# Antibody substitutions at a ferredoxin interface

The target was ferredoxin, with the sequence: MKVTLIPERCIACGLCQTYSDLFDYHDNGIVKFYQDDQLLAKEVESQPEILEAIKNCPTRALLKD

The starting antibody Fv, numbered sequentially along its heavy (H:) and light (L:) chains, was: VH: QVQLVQSGAEVKKPGSSVKVSCKASGGSISSNIVSWVRQAPGQGLEWMGWIRAAVGVTNYAQKFQGRVIITADESSNTAYMELNSLKSEDTAVYYCAKQIFVRLEDSGRVTPVWAGIWGQGTMVTVSS VL: DIVLTQTPLSLPVSLGDQASISCRSSQSLLGSNRISSVHWYLQKPGQSPKLLIYKDSNRFSGVPDRFSGSGSGTDFTLKISRVEAEDLGVYFCSQLDDSLRITFGAGTKLELK

Here is the predicted structure of the unmutated complex.
């Protein structure tokens, strides 16, 4: 599945990292992929924890195809 | 270093309102989560709500929903907490706390801490 | 809402003692798959709370290495290897739930015997 980030929607809450190691944050708390500061979409294997992170994002800053 | 300086102590009558300010020196108040927490005398810490003003999002504890209004003014770098319809049990020290982001040495990951830096507190006394 | 249960509520010690404070979370009873973590604060007499340990085991800047945190799941522990006078006060654990609400434990008062 393809996971897409929408940084402008992110509230820097830190919730998604508590579900999955796929997610990390810039120094200002805005979501990024772990070890990639510039990528906004990434193909990943479907995993329950990634789906939970997407579902529970309070501002829908994380999307899946 | 970020510091949070709160407004001075207040004495209020039941049924009135109070508005406590929290000014940040260094860092933007509107682009970080700012939380409000109170502590009644001899009691523990009670979360009231938070704001992320840059995105226009607030969240209030159910106990205070309808009585609390949390706002921020980016131009003055100041957050505010207004509590309406005051009762004697609202007598407490009111704290603001600002989110910080810390980098873990072992993984290089960034971790948010929601109540990382705290203001000095504002005593609000509600008495008839 | 999450409930954080701290034990003990009062911990009398002598200087130089080891101290251990427990924090238990009800988070697992909410059915969340989220990996929960806690932060620890020290409130010294007459002061605001100060961050001590973040994300279970990480010492905040300036915190002495006699403080250590551990735990996972629903059970978390703060230990002080040798209590000093400056360590006295009230310790709080804190957790963020998946509705982004902050919960604090009731506190543990570390005090001299």

All structures and outcomes here were computed, so experiments might show different effects on binding.

## CDR-H3 and CDR-H2 near target Gln17 and Ile11

The first trial made H:T111S in CDR-H3, where the threonine only grazed target Gln17. Predicted binding was essentially unchanged, and the starting design remained the reference for comparison. Serine grazed Gln17 too, while L:Asn33 gained a hydrogen bond to target Glu52. The threonine methyl group apparently contributed little.

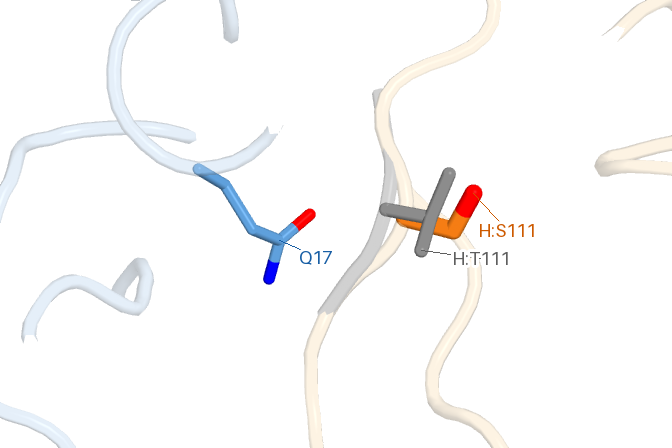
H:T111S beside target Gln17, with the old side chain in gray, the new one in orange and the target in blue. Each close-up shows one of several predicted models, with close polar atoms joined by dashes; the text counts only contacts that most of the models share.

In CDR-H2, H:R52K replaced an arginine that lay against target Ile11 and hydrogen-bonded to the backbone of Cys10 and Ile11. The modelled interaction got stronger, making this design the reference. Lysine kept the Ile11 contacts but not the bond to Cys10, and H:Trp50 and H:Val55 loosened their contact with Ile11. These losses did not explain the gain.

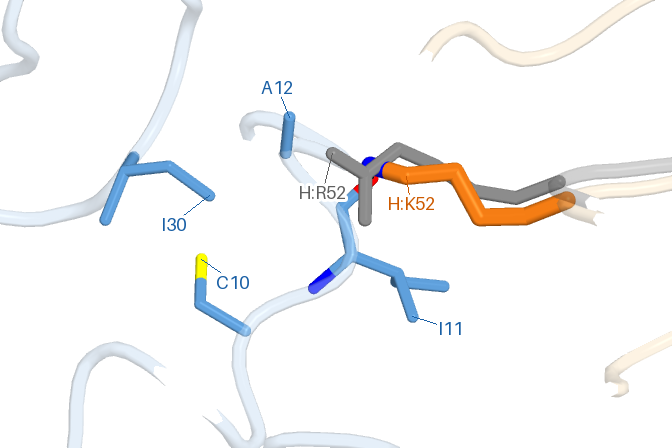
H:R52K with target Cys10, Ile11, Ala12 and Ile30.

## CDR-H3 and CDR-L3 around target Tyr25 and Cys13

H:Val110 rested against target Tyr25 and His26, and its backbone hydrogen-bonded to Gln17 and Asp24. The substitution H:V110L was predicted to be severely damaging and was dropped. Leucine preserved both hydrogen bonds and the Tyr25 contact, but touched Asp27 instead of His26. The longer side chain may have suited this space poorly, although the contacts hardly accounted for so large a loss.

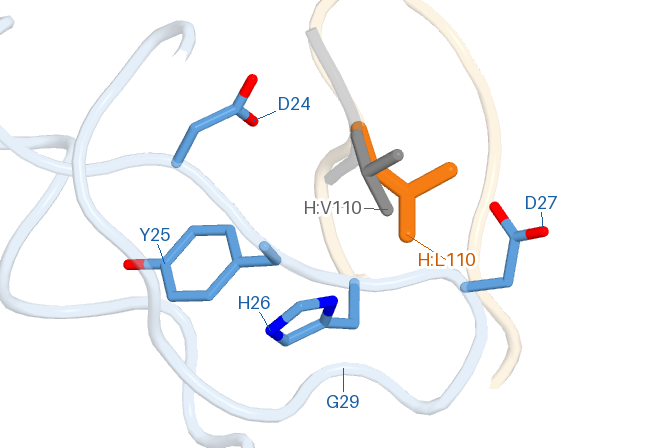
H:V110L with target Asp24, Tyr25, His26, Asp27 and Gly29.

Next came H:P112W, at a CDR-H3 proline that sat against target Gly14 and Tyr25. Predicted binding was greatly reduced, so proline stayed. The tryptophan variant could not be placed reliably, leaving its contacts uncertain. An indole ring was plausibly too large for a site so close to the target backbone.

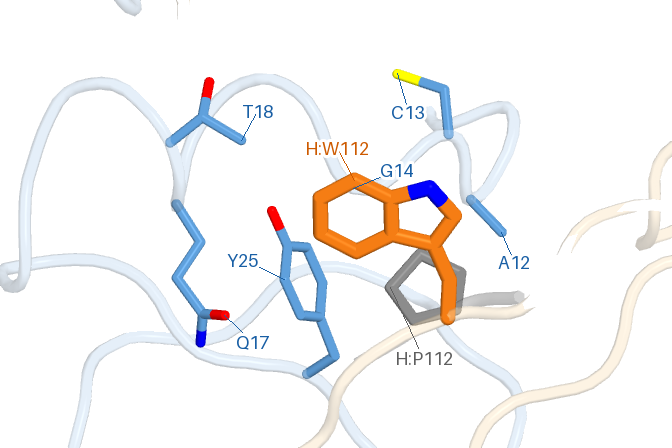
H:P112W with target Ala12, Cys13, Gly14, Gln17, Thr18 and Tyr25.

L:L100F exchanged the CDR-L3 leucine that met target Cys13, Leu15 and Pro58. The modelled interaction became much weaker, and the reference stood. Phenylalanine reached the same residues, and H:Lys52 and L:Ile35 gained contacts with target Cys10 and Leu15, respectively. However, H:Trp114 lost its hydrogen bond to the Cys13 backbone, L:Arg34 lost its bond to Thr18, and H:Pro112 parted from Tyr25. The rigid ring probably disturbed the fit of neighboring loops.

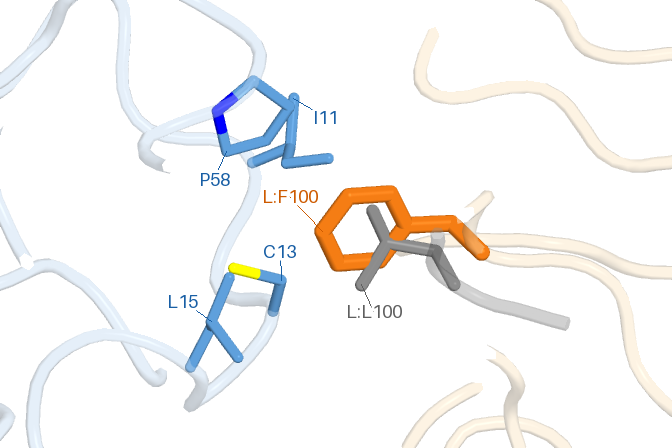
L:L100F with target Ile11, Cys13, Leu15 and Pro58.

## The target's Glu8–Ile11 and Leu15–Asp24 stretches

The trial of H:V55H concerned a CDR-H2 valine that now only brushed target Ile11. This substitution was predicted to be advantageous and joined H:R52K in the reference. Histidine lay against Ile11 and hydrogen-bonded to the backbone of Glu8 and Cys10, while L:Arg34 gained contact with target Leu15. The imidazole likely helped by pairing with exposed backbone groups, which valine's hydrocarbon side chain could not do.

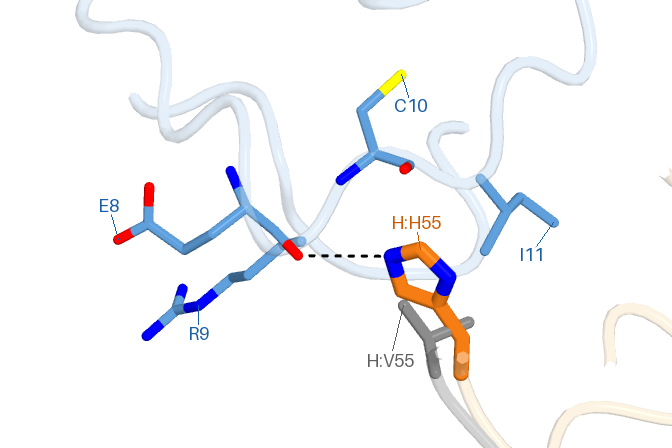
H:V55H with target Glu8, Arg9, Cys10 and Ile11.

In CDR-L1, L:Arg34 ran along target Leu15, Thr18 and Tyr19 and hydrogen-bonded to Thr18. With L:R34I, predicted binding was reduced, and arginine was retained. Isoleucine made no persistent contact with the target. It presumably lacked the reach to cover this patch, and it had no polar tip to offer Thr18.

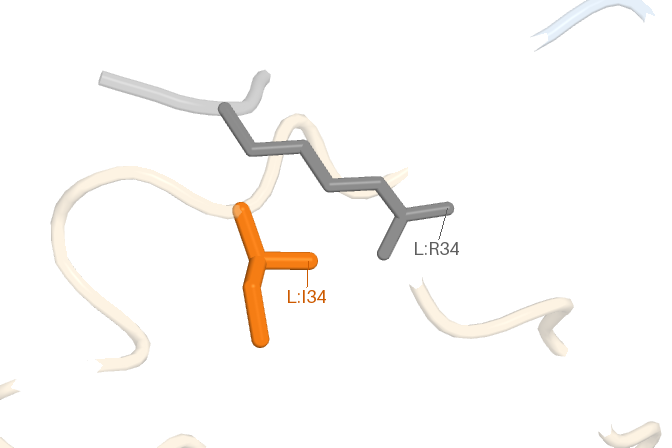
L:R34I, with the old binder laid onto the new pose and no target residue close enough to be drawn.

H:R109K altered a CDR-H3 arginine that hydrogen-bonded to the backbone of target Asp21 and Phe23 and leaned on Asp21, Asp24 and Tyr34. The substitution was predicted to be tolerated, without displacing the reference. Lysine lost the Phe23 bond but kept the others to Asp21, Asp24 and Tyr34 and formed a salt bridge with Asp21. H:Thr111 also gained a hydrogen bond to target Gln17. Either long, positive side chain seemed to suit this acidic patch.

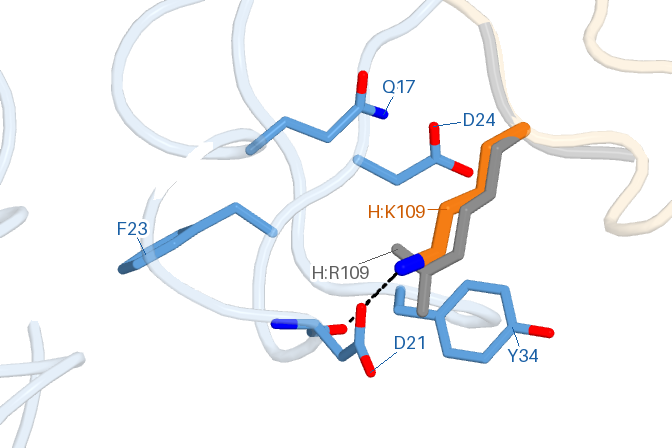
H:R109K with target Gln17, Asp21, Phe23, Asp24 and Tyr34.

Back in CDR-H2, H:V57M lengthened a side chain in marginal contact with target Ile11. The modelled interaction stayed about as strong, and valine was kept. Methionine settled against Ile11 and Thr59, and L:Asp98 gained a hydrogen bond to target Tyr19. The cost of ordering a flexible side chain may have offset the added contact.

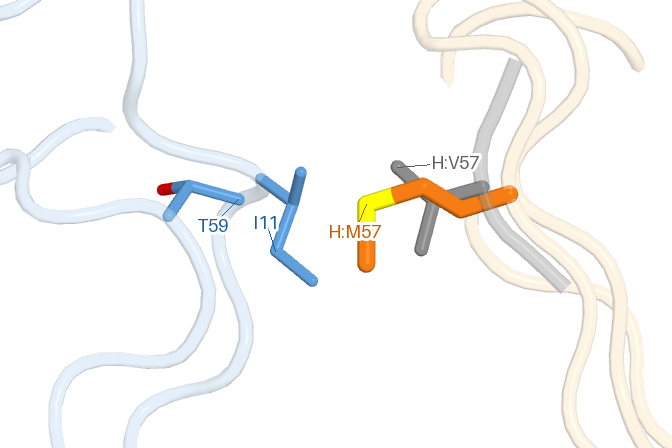
H:V57M with target Ile11 and Thr59.

## Backbone contacts of CDR-H3 and CDR-H2

H:V110P returned to the valine that touched target Tyr25 and bonded through its backbone to Gln17 and Asp24. The modelled interaction weakened, so the substitution was discarded. Proline contacted Tyr25, His26 and Asp27 and kept the Gln17 bond, but lost the one to Asp24, probably because it has no backbone NH. Elsewhere, H:Arg109 traded its backbone bond and packing at target Asp21 for a salt bridge, L:Arg34 lost its Thr18 bond, and H:His55 gained contact with Arg9 and Cys10. Together with the leucine result, this suggested that both side-chain shape and backbone bonding mattered here.

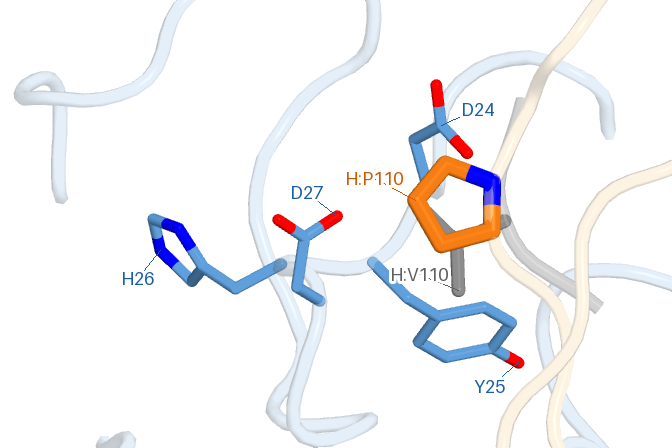
H:V110P with target Asp24, Tyr25, His26 and Asp27.

The reversion H:K52R replaced the lysine that lay on target Ile11 and hydrogen-bonded to its backbone. Predicted binding barely moved, and lysine remained in the reference. Arginine made the same contacts, without its original bond to Cys10. Lysine's earlier advantage may therefore have depended on its surroundings, which now included H:His55 bonded to Cys10.

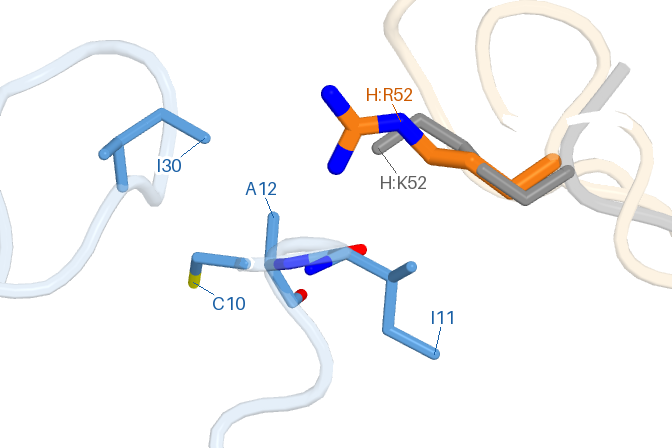
H:K52R with target Cys10, Ile11, Ala12 and Ile30.

## Loops facing target Ala12–Tyr19

L:D98N removed the charge from a CDR-L3 aspartate that skimmed target Leu15 and Tyr19. It was predicted to be tolerated but brought no clear gain and was not adopted. Asparagine touched the same residues just as lightly, suggesting that the charge mattered little.

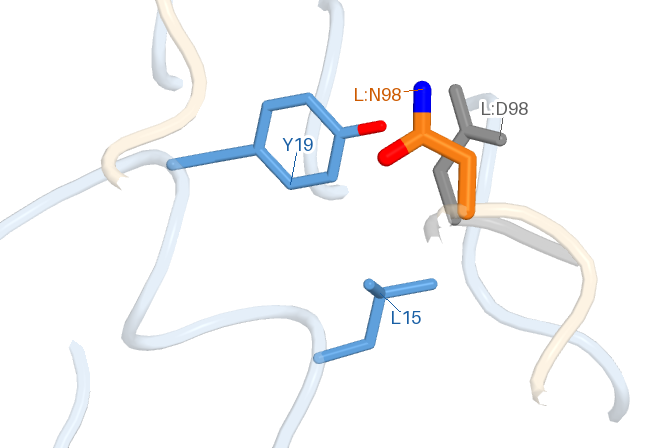
L:D98N with target Leu15 and Tyr19.

H:P112I revisited the proline beside target Gly14 and Tyr25. Predicted binding improved, and this design became the reference. Isoleucine held those contacts and extended them to Ala12, Cys13 and Gly29. A medium-sized, branched side chain apparently filled space that proline left open, without the bulk of tryptophan.

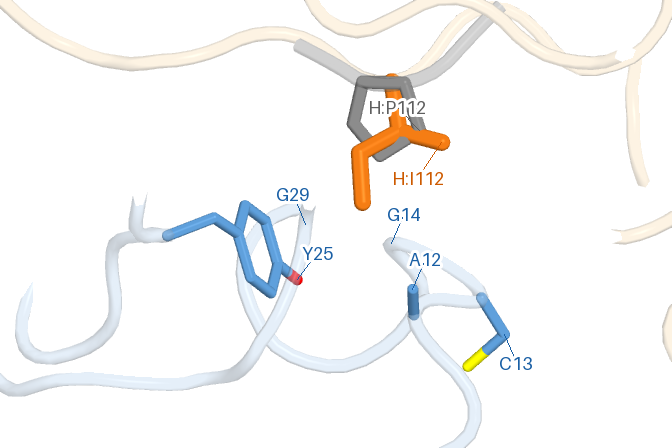
H:P112I with target Ala12, Cys13, Gly14, Tyr25 and Gly29.

In CDR-L1, L:S32Y enlarged a serine at the fringe of target Tyr19. Predicted binding was about the same, as the serine-bearing reference was kept. Tyrosine found no lasting contact, so the position probably lay too far out for a ring to help.

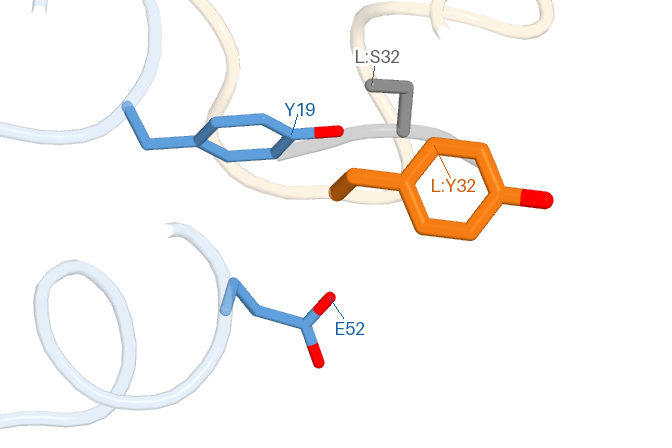
L:S32Y with target Tyr19 and Glu52.

H:I112G removed the side chain nestled among target Ala12, Cys13, Gly14, Tyr25 and Gly29. This was predicted to be damaging, and isoleucine stayed. Glycine had no stable target contact, consistent with an emptied space and perhaps a floppier loop.

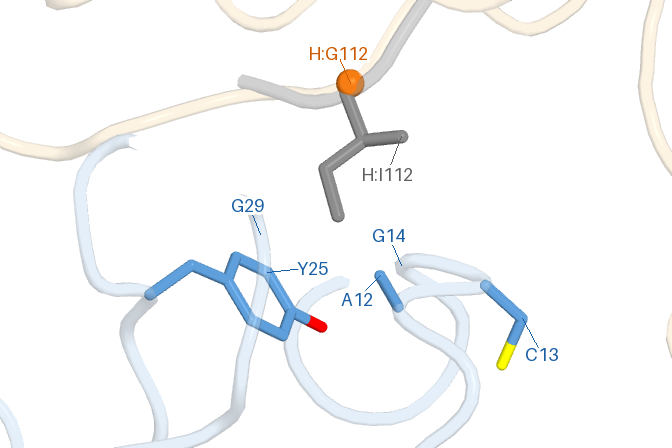
H:I112G with target Ala12, Cys13, Gly14, Tyr25 and Gly29.

## The resulting complex

The best design carried H:R52K, H:V55H and H:P112I. Its interface was modelled with confidence, and its predicted binding was far better than that of the starting design.

Its sequence was: VH: QVQLVQSGAEVKKPGSSVKVSCKASGGSISSNIVSWVRQAPGQGLEWMGWIKAAHGVTNYAQKFQGRVIITADESSNTAYMELNSLKSEDTAVYYCAKQIFVRLEDSGRVTIVWAGIWGQGTMVTVSS VL: DIVLTQTPLSLPVSLGDQASISCRSSQSLLGSNRISSVHWYLQKPGQSPKLLIYKDSNRFSGVPDRFSGSGSGTDFTLKISRVEAEDLGVYFCSQLDDSLRITFGAGTKLELK

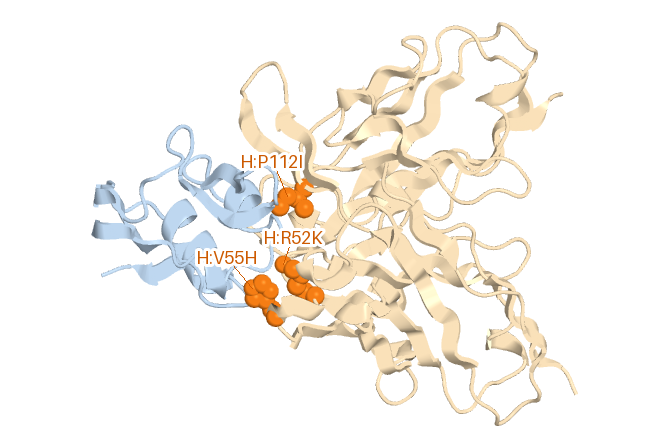
The final complex, with the target in pale blue, the binder in pale orange and the side chains that differ from the start as orange spheres.

## What the predictions favored at this surface

The predictions favored close nonpolar fit combined with hydrogen bonds to the target backbone. In CDR-H3, that meant isoleucine at H:112 between the target's Ala12–Gly14 loop and Tyr25, valine with a free backbone NH at H:110, and arginine or lysine at H:109 by target Asp21 and Asp24. H:Gln99, H:Phe101, H:Arg103, H:Ser107 and H:Trp114 also engaged the target but were never varied.

Around target Ile11, the models favored histidine at H:55, with lysine or arginine serving about equally at H:52 once that histidine was present. On the light chain, they preferred a long, polar arginine at L:34 over target Leu15, Thr18 and Tyr19, and leucine at L:100 against Cys13, Leu15 and Pro58.

The substitutions to avoid were those predicted to crowd closely fitted sites (H:V110L, H:P112W, L:L100F), strip away contact (H:I112G, L:R34I) or remove a backbone donor (H:V110P). Those tried at the lightly engaged H:57, H:111, L:32 and L:98 left predicted binding about where it was.